# Designing a minibinder against a cyanovirin-N domain protein

The target is a cyanovirin-N domain-containing protein from the fungal family Nectriaceae.

Target sequence: MKFFAALSLFAVSAIAADWGQSCDDEVLDNTTGILTAQCNNGDGKGTFVDAELDLYGCLKYTSSKISAPGGDGTFGDVCKDCSVYRLDDAIYGVLGVTRPWISCTCDGATEPVTLNLDITSITNVYGVLVCSR

Starting minibinder, 94 residues: DLFEVLKKQFEPFIEIIQDESLSEEEKLKRTKKLFMVVSNKVDKNRNDEEFKKFMLDLLDKYIEKVEELLKQKDSEIYKIALENLKLMKEKVLQ

Co-folded model of the target and the binder:
Amino acid sequence: MKFFAALSLFAVSAIAADWGQSCDDEVLDNTTGILTAQCNNGDGKGTFVDAELDLYGCLKYTSSKISAPGGDGTFGDVCKDCSVYRLDDAIYGVLGVTRPWISCTCDGATEPVTLNLDITSITNVYGVLVCSR
Amino acid sequence: DLFEVLKKQFEPFIEIIQDESLSEEEKLKRTKKLFMVVSNKVDKNRNDEEFKKFMLDLLDKYIEKVEELLKQKDSEIYKIALENLKLMKEKVLQ
């Protein structure tokens, strides 16, 4: 078997730290803090399922930075007017790769605070969005 | 537009596999990322016949381009690129 045959384009599973690459149509309800998306469930049949995540329960705001995991339920008290959007990946953007970001107005910050949600512990596990602790 | 996005995604692909300033490892990493993203788009649109026709035509175009590159240079990267294009075509026909 050739080395490169093991790098099949189909080997990237529905268990991915880069959840934004196997999910799309993400929407944040910034009143409830619930993120919804359509996520590939990895069944090999191309099935996309409705996924939900208590995003504000996952996020932590400390030292003027948003991070995940580590939420304690206080994120929505200190960060407001959040939105989720896609930006080009710094390396793979030339190939049309985008990553989901969050931007919020947070206590003590003079500018919006942002986080790339695709490089966090948030994971698509067979169509279920989870925030690893 | 999905079709224009797909056209744009493949345009730099040929340049990347030919880029002498990139290591083989970097070429493979970028190739894998492209095909992973495209694979998810194929999964999402697998029951759309217009999408399938577009995707087959696009893949045939790039298969031909890489086959021509292989005639000019014996390259393991070109062989892997061609194999992955053909595997994606099989996925679309599924």

The target's site combines a hydrophobic patch (Y92, V94, L95, V97), the nearby charges of D18 and R99, and a more polar region around D24, N40 and the loop leading to F48.

All effects on binding described here, like the structures themselves, are computed rather than measured. Each trial modifies the baseline, meaning the best design so far, and its substitutions are discarded unless noted as kept. Substitutions always refer to the binder.

## Trial 1

F35I, R46E and N84Q alter residues that respectively graze target L9, rest on K45 and rest on L9. What is the expected affinity change?

Prediction: A decrease. The variant has no reliable bound position, so contacts cannot show which substitution is responsible.

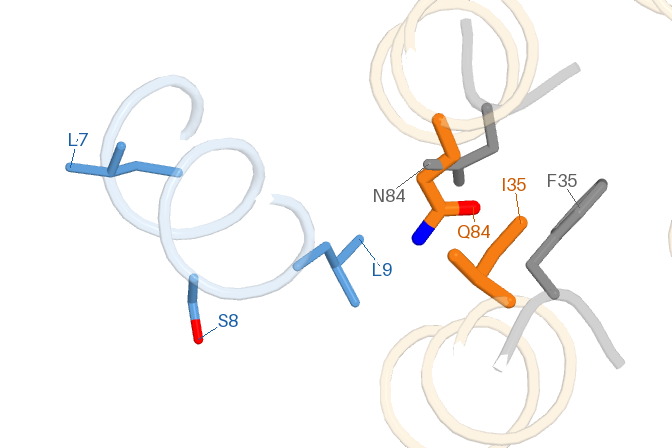
N84Q and F35I near target L7, S8 and L9, with old side chains gray, new ones orange and target residues blue. In every panel, a dashed line is a polar contact in that particular model; the text goes by what most predictions agree on, which may be fewer bonds.

## Trial 2

P12K replaces a proline lying against target V94 and L95, and K32H a lysine with no steady contact. True or false: this variant would outperform the baseline in binding.

Prediction: False, it would underperform. Its placement on the target is uncertain, leaving the loss unexplained.

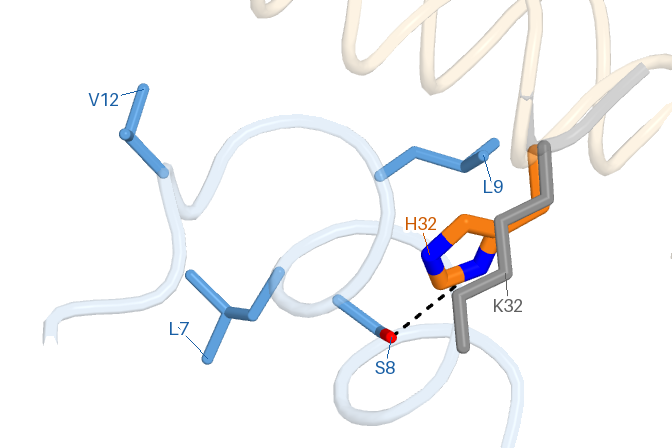
K32H near target L7, S8, L9 and V12.

## Trial 3

R30H and K91R change residues touching target Y92 and F10, respectively, while I80L changes one without a steady partner. Can these be regarded as beneficial for engaging the target?

Prediction: No, together they are detrimental. Although I80L and K91R are chemically conservative, no dependable complex emerges to interpret.

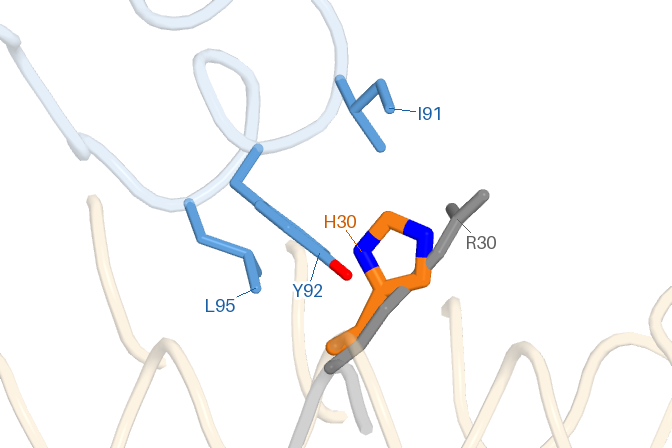
R30H near target I91, Y92 and L95.

## Trial 4

F35V, I80R and L87Q come together. Binder F35 brushes target L9, binder I80 has no steady contact, and binder L87 meets target F10. Do they bring about stronger binding?

Prediction: No, binding weakens. No clear binding arrangement appears. Making two hydrophobic positions polar might disturb the binder's helix 4, but this is conjecture.

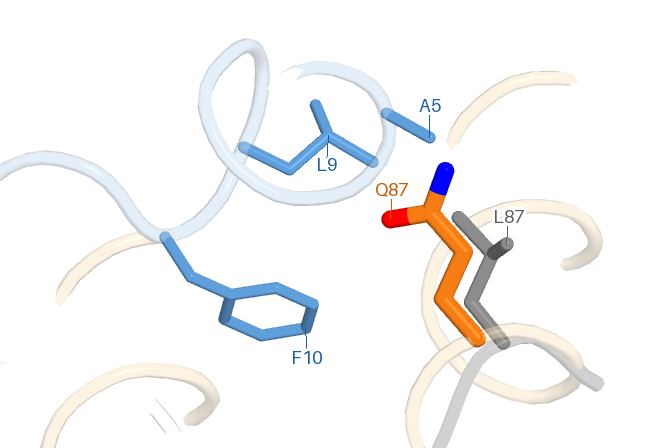
L87Q near target A5, L9 and F10.

## Trial 5

K8E alters a residue skimming target V94, E26N one with no steady contact, and D43E one that hydrogen-bonds to target N40 and touches G46. What is the expected affinity change?

Prediction: A large decrease. The binder cannot be placed reliably. The longer glutamate may spoil the hydrogen bond, though its effect is not isolated.

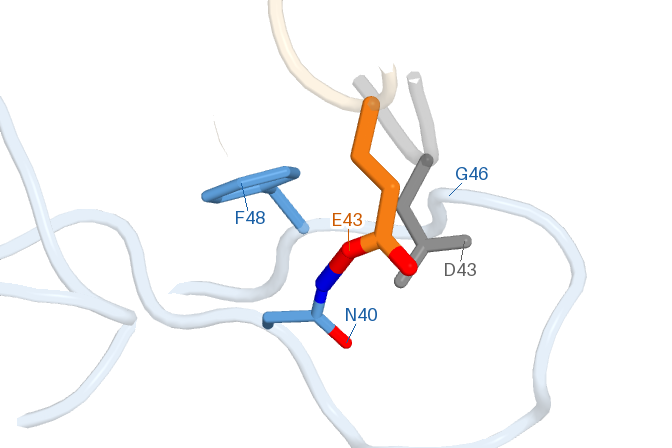
D43E near target N40, G46 and F48.

## Trial 6

R30M replaces a helix 2 arginine resting on target Y92. True or false: this variant would bind better than the baseline.

Prediction: True, by a wide margin, and R30M is kept. Binder M30 contacts both Y92 and L95 of the target. Elsewhere, binder T31, M36 and R46 gain interactions, while binder P12 loosens from target L95. A flexible, uncharged side chain probably suits this hydrophobic patch because it avoids the cost of partly burying a charge.

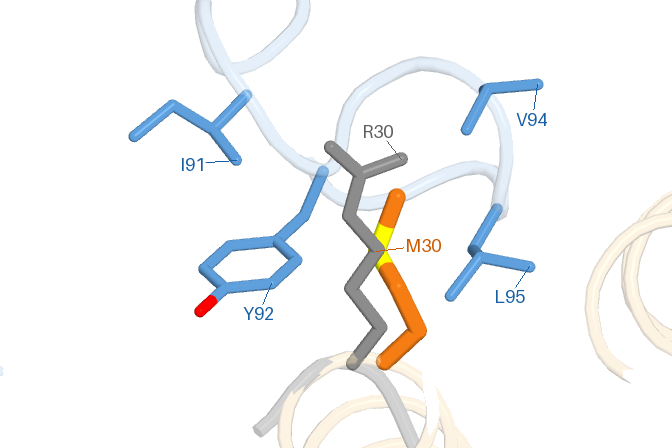
R30M near target I91, Y92, V94 and L95.

## Trial 7

E83Y puts an aromatic ring at a helix 4 position with no steady target contact. Is it beneficial for engaging the target?

Prediction: No, it is inconsequential, and the baseline stands. The tyrosine lies along target A5 through S8, while binder R46 loses its hydrogen bond to target G46. Added contact need not improve predicted binding.

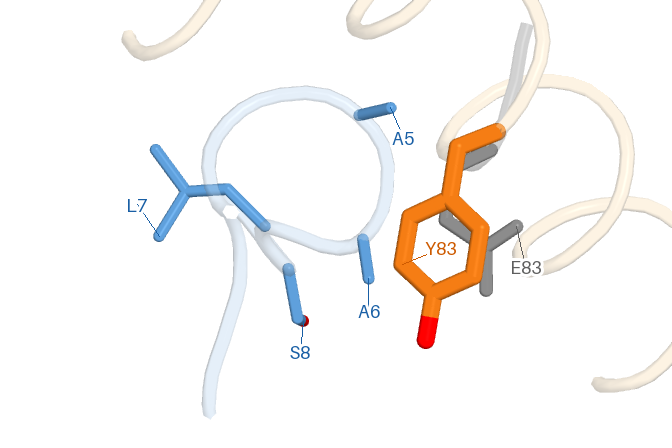
E83Y near target A5, A6, L7 and S8.

## Trial 8

R46F replaces a loop arginine hydrogen-bonded to the backbone of target K45 and G46, and K86I a helix 4 lysine without steady contact. Does the pair bring about stronger binding?

Prediction: Yes, stronger binding results, and both are kept. Binder F46 lies against target K45 and G46, while binder I86 stays off the interface. Among other changes, binder E76 gains a salt bridge to target K2. A flat ring may cover the glycine-rich target loop well, but the gain belongs to the pair.

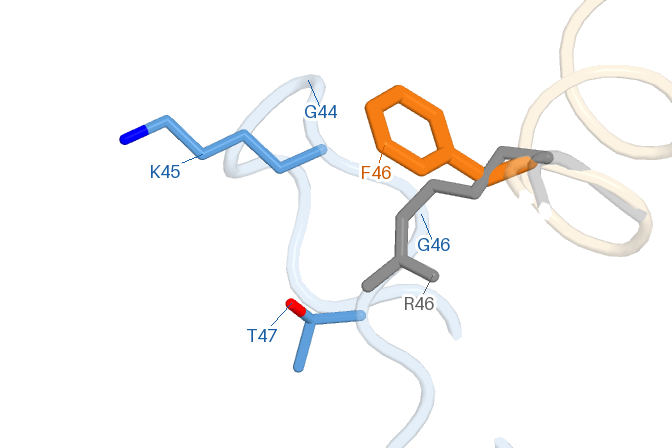
R46F near target G44, K45, G46 and T47.

## Trial 9

P12K, K33Y and M88T are combined. Binder P12 now only grazes target V94 and L95, and binder M88 has no steady contact. Binder K33 forms a salt bridge with target D18 and touches Y92 and V97, close to R99. What is the expected affinity change?

Prediction: An increase, and all three are kept. Binder Y33 hydrogen-bonds to target D18 and nestles against Y92, V97 and R99. Binder K12 contacts target V94, and binder T88 has no partner. Tyrosine plausibly relieves charge repulsion with target R99 while still satisfying D18, although it is not tested alone.

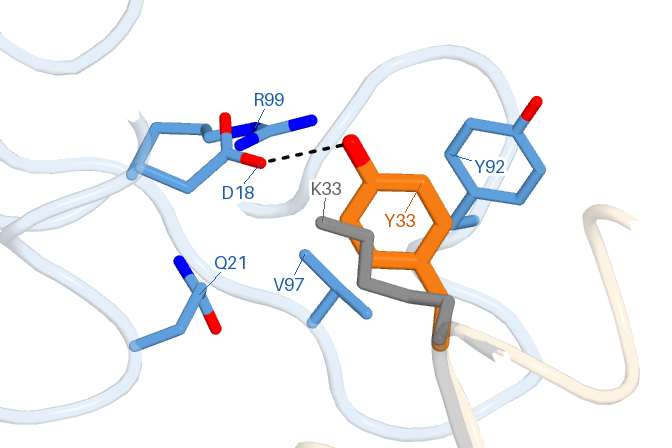
K33Y near target D18, Y92, V97 and R99.

## Trial 10

Y33L replaces the tyrosine bonded to target D18, F46V the ring on target K45 and G46, and E83V a residue without steady contact. True or false: this variant would outperform the baseline in binding.

Prediction: False, it would fall far short. Binder L33 retains only target Y92, binder V46 hardly reaches the target loop, and binder V83 finds no partner. The smaller aliphatic side chains seem unable to replace the rings, though their shares of the loss are unknown.

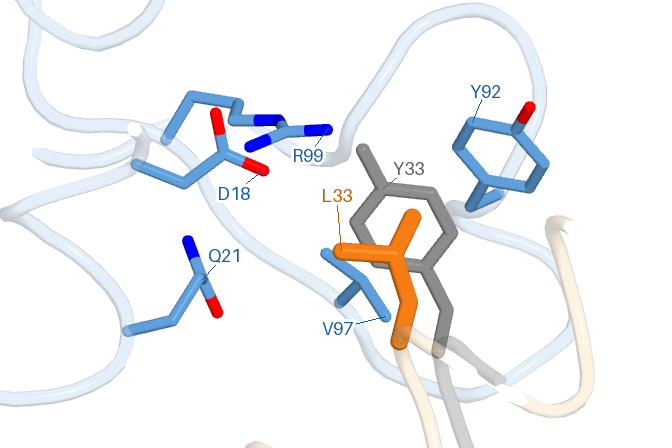
Y33L near target D18, Y92, V97 and R99.

## Trial 11

Q9R changes a residue hydrogen-bonded to the backbone of target L95, L34F one brushing that same leucine, and D43M one hydrogen-bonded to target N40. Can the set be regarded as beneficial for binding?

Prediction: No, it is detrimental. The binder shifts, with its R9 and F34 on target L95 and its M43 against target F10, G44, G46 and F48. Both hydrogen bonds disappear, as does one between binder N40 and target N40. The added packing may not repay these polar losses.

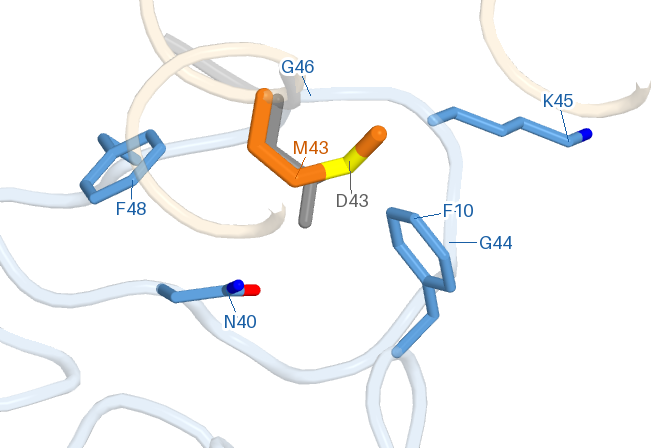
D43M near target F10, N40, G44, G46 and F48.

## Trial 12

S39M and N84Y alter residues lightly touching target F10 and L9, respectively, and L87F one resting on target F10. Do they strengthen binding?

Prediction: No, binding weakens sharply. Binder M39 has no steady contact, while its Y84 and F87 meet target L7 and F4. The binder moves, losing the contact of its D43 with target F48 and the hydrogen bond of its Q94 to target G44. Extra bulk may lever it away from that region.

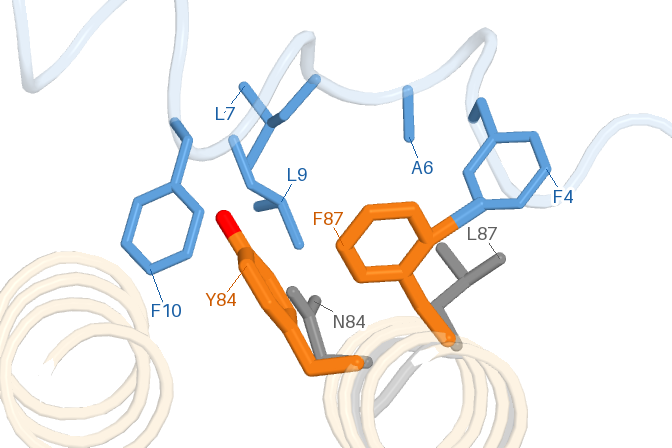
N84Y and L87F near target F4, L7, L9 and F10.

## Trial 13

Q9R replaces the glutamine bonded to the backbone of target L95, while K12T and K29I replace lysines on target V94 and Y92, respectively. What is the expected affinity change?

Prediction: An increase, and all three are kept. Binder R9 lies on target L95 and G96, and binder T12 and I29 retain the lysines' partners. The binder shifts, and its K32 gains a salt bridge to target D18. Removing lysine charges beside the hydrophobic patch may help. Q9R also appears in the losing trial 11, so its own value is unclear.

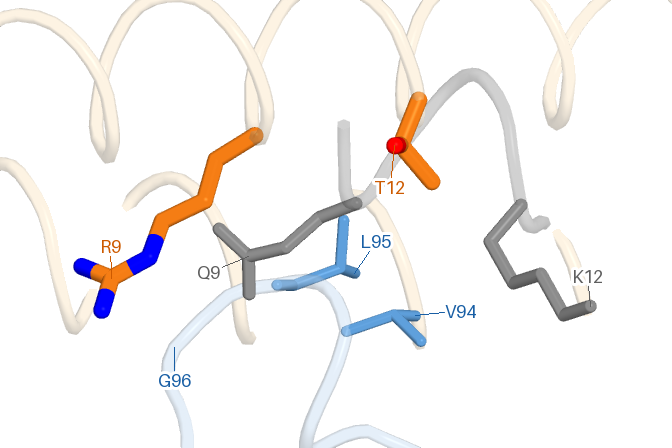
Q9R and K12T near target V94, L95 and G96.

## Trial 14

K44H changes a lysine that forms a salt bridge with target D24 and touches F48. F46S removes the ring on target K45 and G46, and E76V alters a residue now without steady contact. True or false: this variant would bind better than the baseline.

Prediction: False, it would do far worse. Binder H44 hydrogen-bonds to target D24, but binder S46 and V76 have no partners. As the binder shifts, its N40 trades hydrogen bonds with target Q21 and N40 for one with D24. Losing the ring and the salt bridge probably contributes.

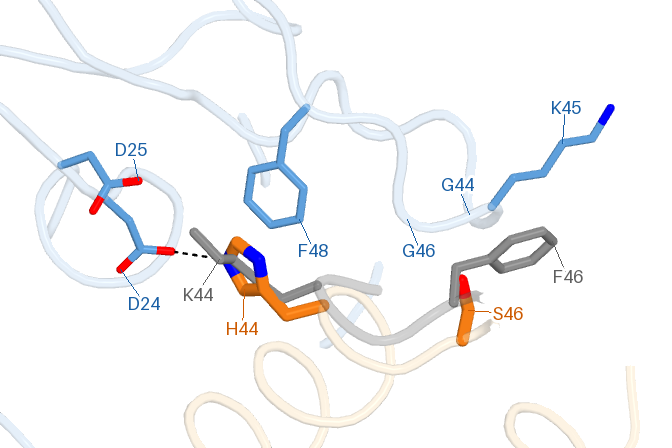
K44H and F46S near target D24, K45, G46 and F48.

## Trial 15

I29R, M30R and Y33M all alter residues touching target Y92, with the tyrosine also hydrogen-bonded to target D18 and R99. Are they beneficial for engaging the target?

Prediction: No, they are detrimental. All three still reach target Y92, but the binder shifts and loses the tyrosine's hydrogen bonds and its K32 salt bridge. Those losses, along with added charge at the hydrophobic patch, are likely causes.

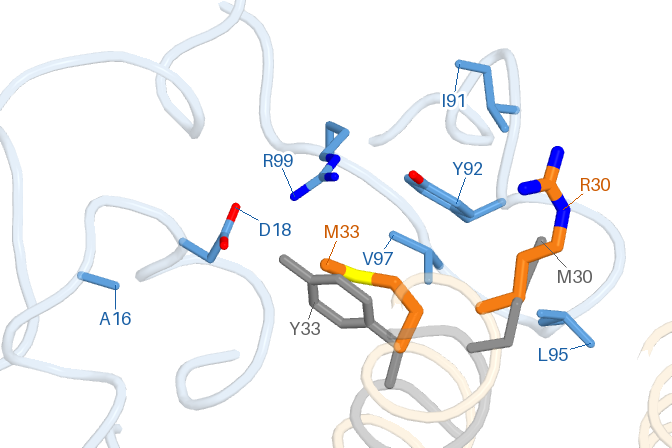
Y33M and M30R near target D18, Y92, L95, V97 and R99.

## Trial 16

K32N replaces the lysine paired with target D18, and L34I a leucine just brushing target L95. Do they bring about stronger binding than the baseline's?

Prediction: No, binding weakens. The binder shifts, its N32 only grazing target F4 and L7 while its I34 and I16 settle on target L95. The lost salt bridge may outweigh that packing.

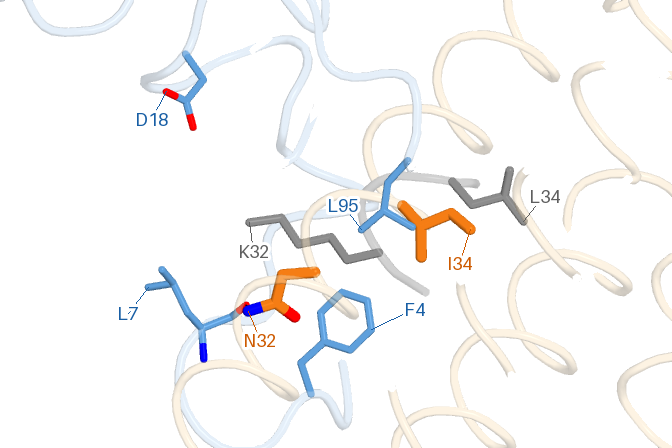
K32N and L34I near target F4, L7, D18 and L95.

## The best design

The design from trial 13 is the best overall. It carries Q9R, P12T, K29I, R30M, K33Y, R46F, K86I and M88T, has a confidently modelled interface, and is predicted to bind far better than the start.

Final sequence: DLFEVLKKRFETFIEIIQDESLSEEEKLIMTKYLFMVVSNKVDKNFNDEEFKKFMLDLLDKYIEKVEELLKQKDSEIYKIALENLILTKEKVLQ

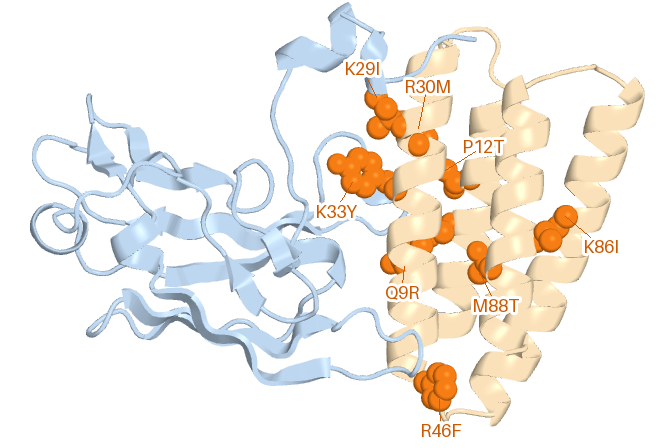
The final complex, with the target pale blue, the binder pale orange and side chains that differ from the start as orange spheres.

## What this target wants from a binder

The predictions favor an interface carried by the binder's helix 2. Against target Y92 and L95, they favor hydrophobic side chains at binder positions 29 and 30, where R30M is the only gain traced to a single substitution. Binder R9, T12 and V37 cover the adjoining target stretch from V94 to V97. Near target D18 and R99, the preference is for a hydrogen-bonding aromatic at binder position 33 and a positive charge at 32.

Farther along, the favored binder stays polar: its N40 (never varied) and D43 hydrogen-bond to target N40, and its K44 pairs with target D24. An aromatic ring at binder position 46 covers target K45 and G46, and the binder's terminal Q94 bonds to the backbone of target G44.

The predictions argue against charge at binder position 30, losing the rings at 33 and 46, disturbing the polar contacts at 32, 43 and 44, and adding bulk at 39, 84 and 87. Most of these warnings come from combined substitutions, so they are less certain for any one position.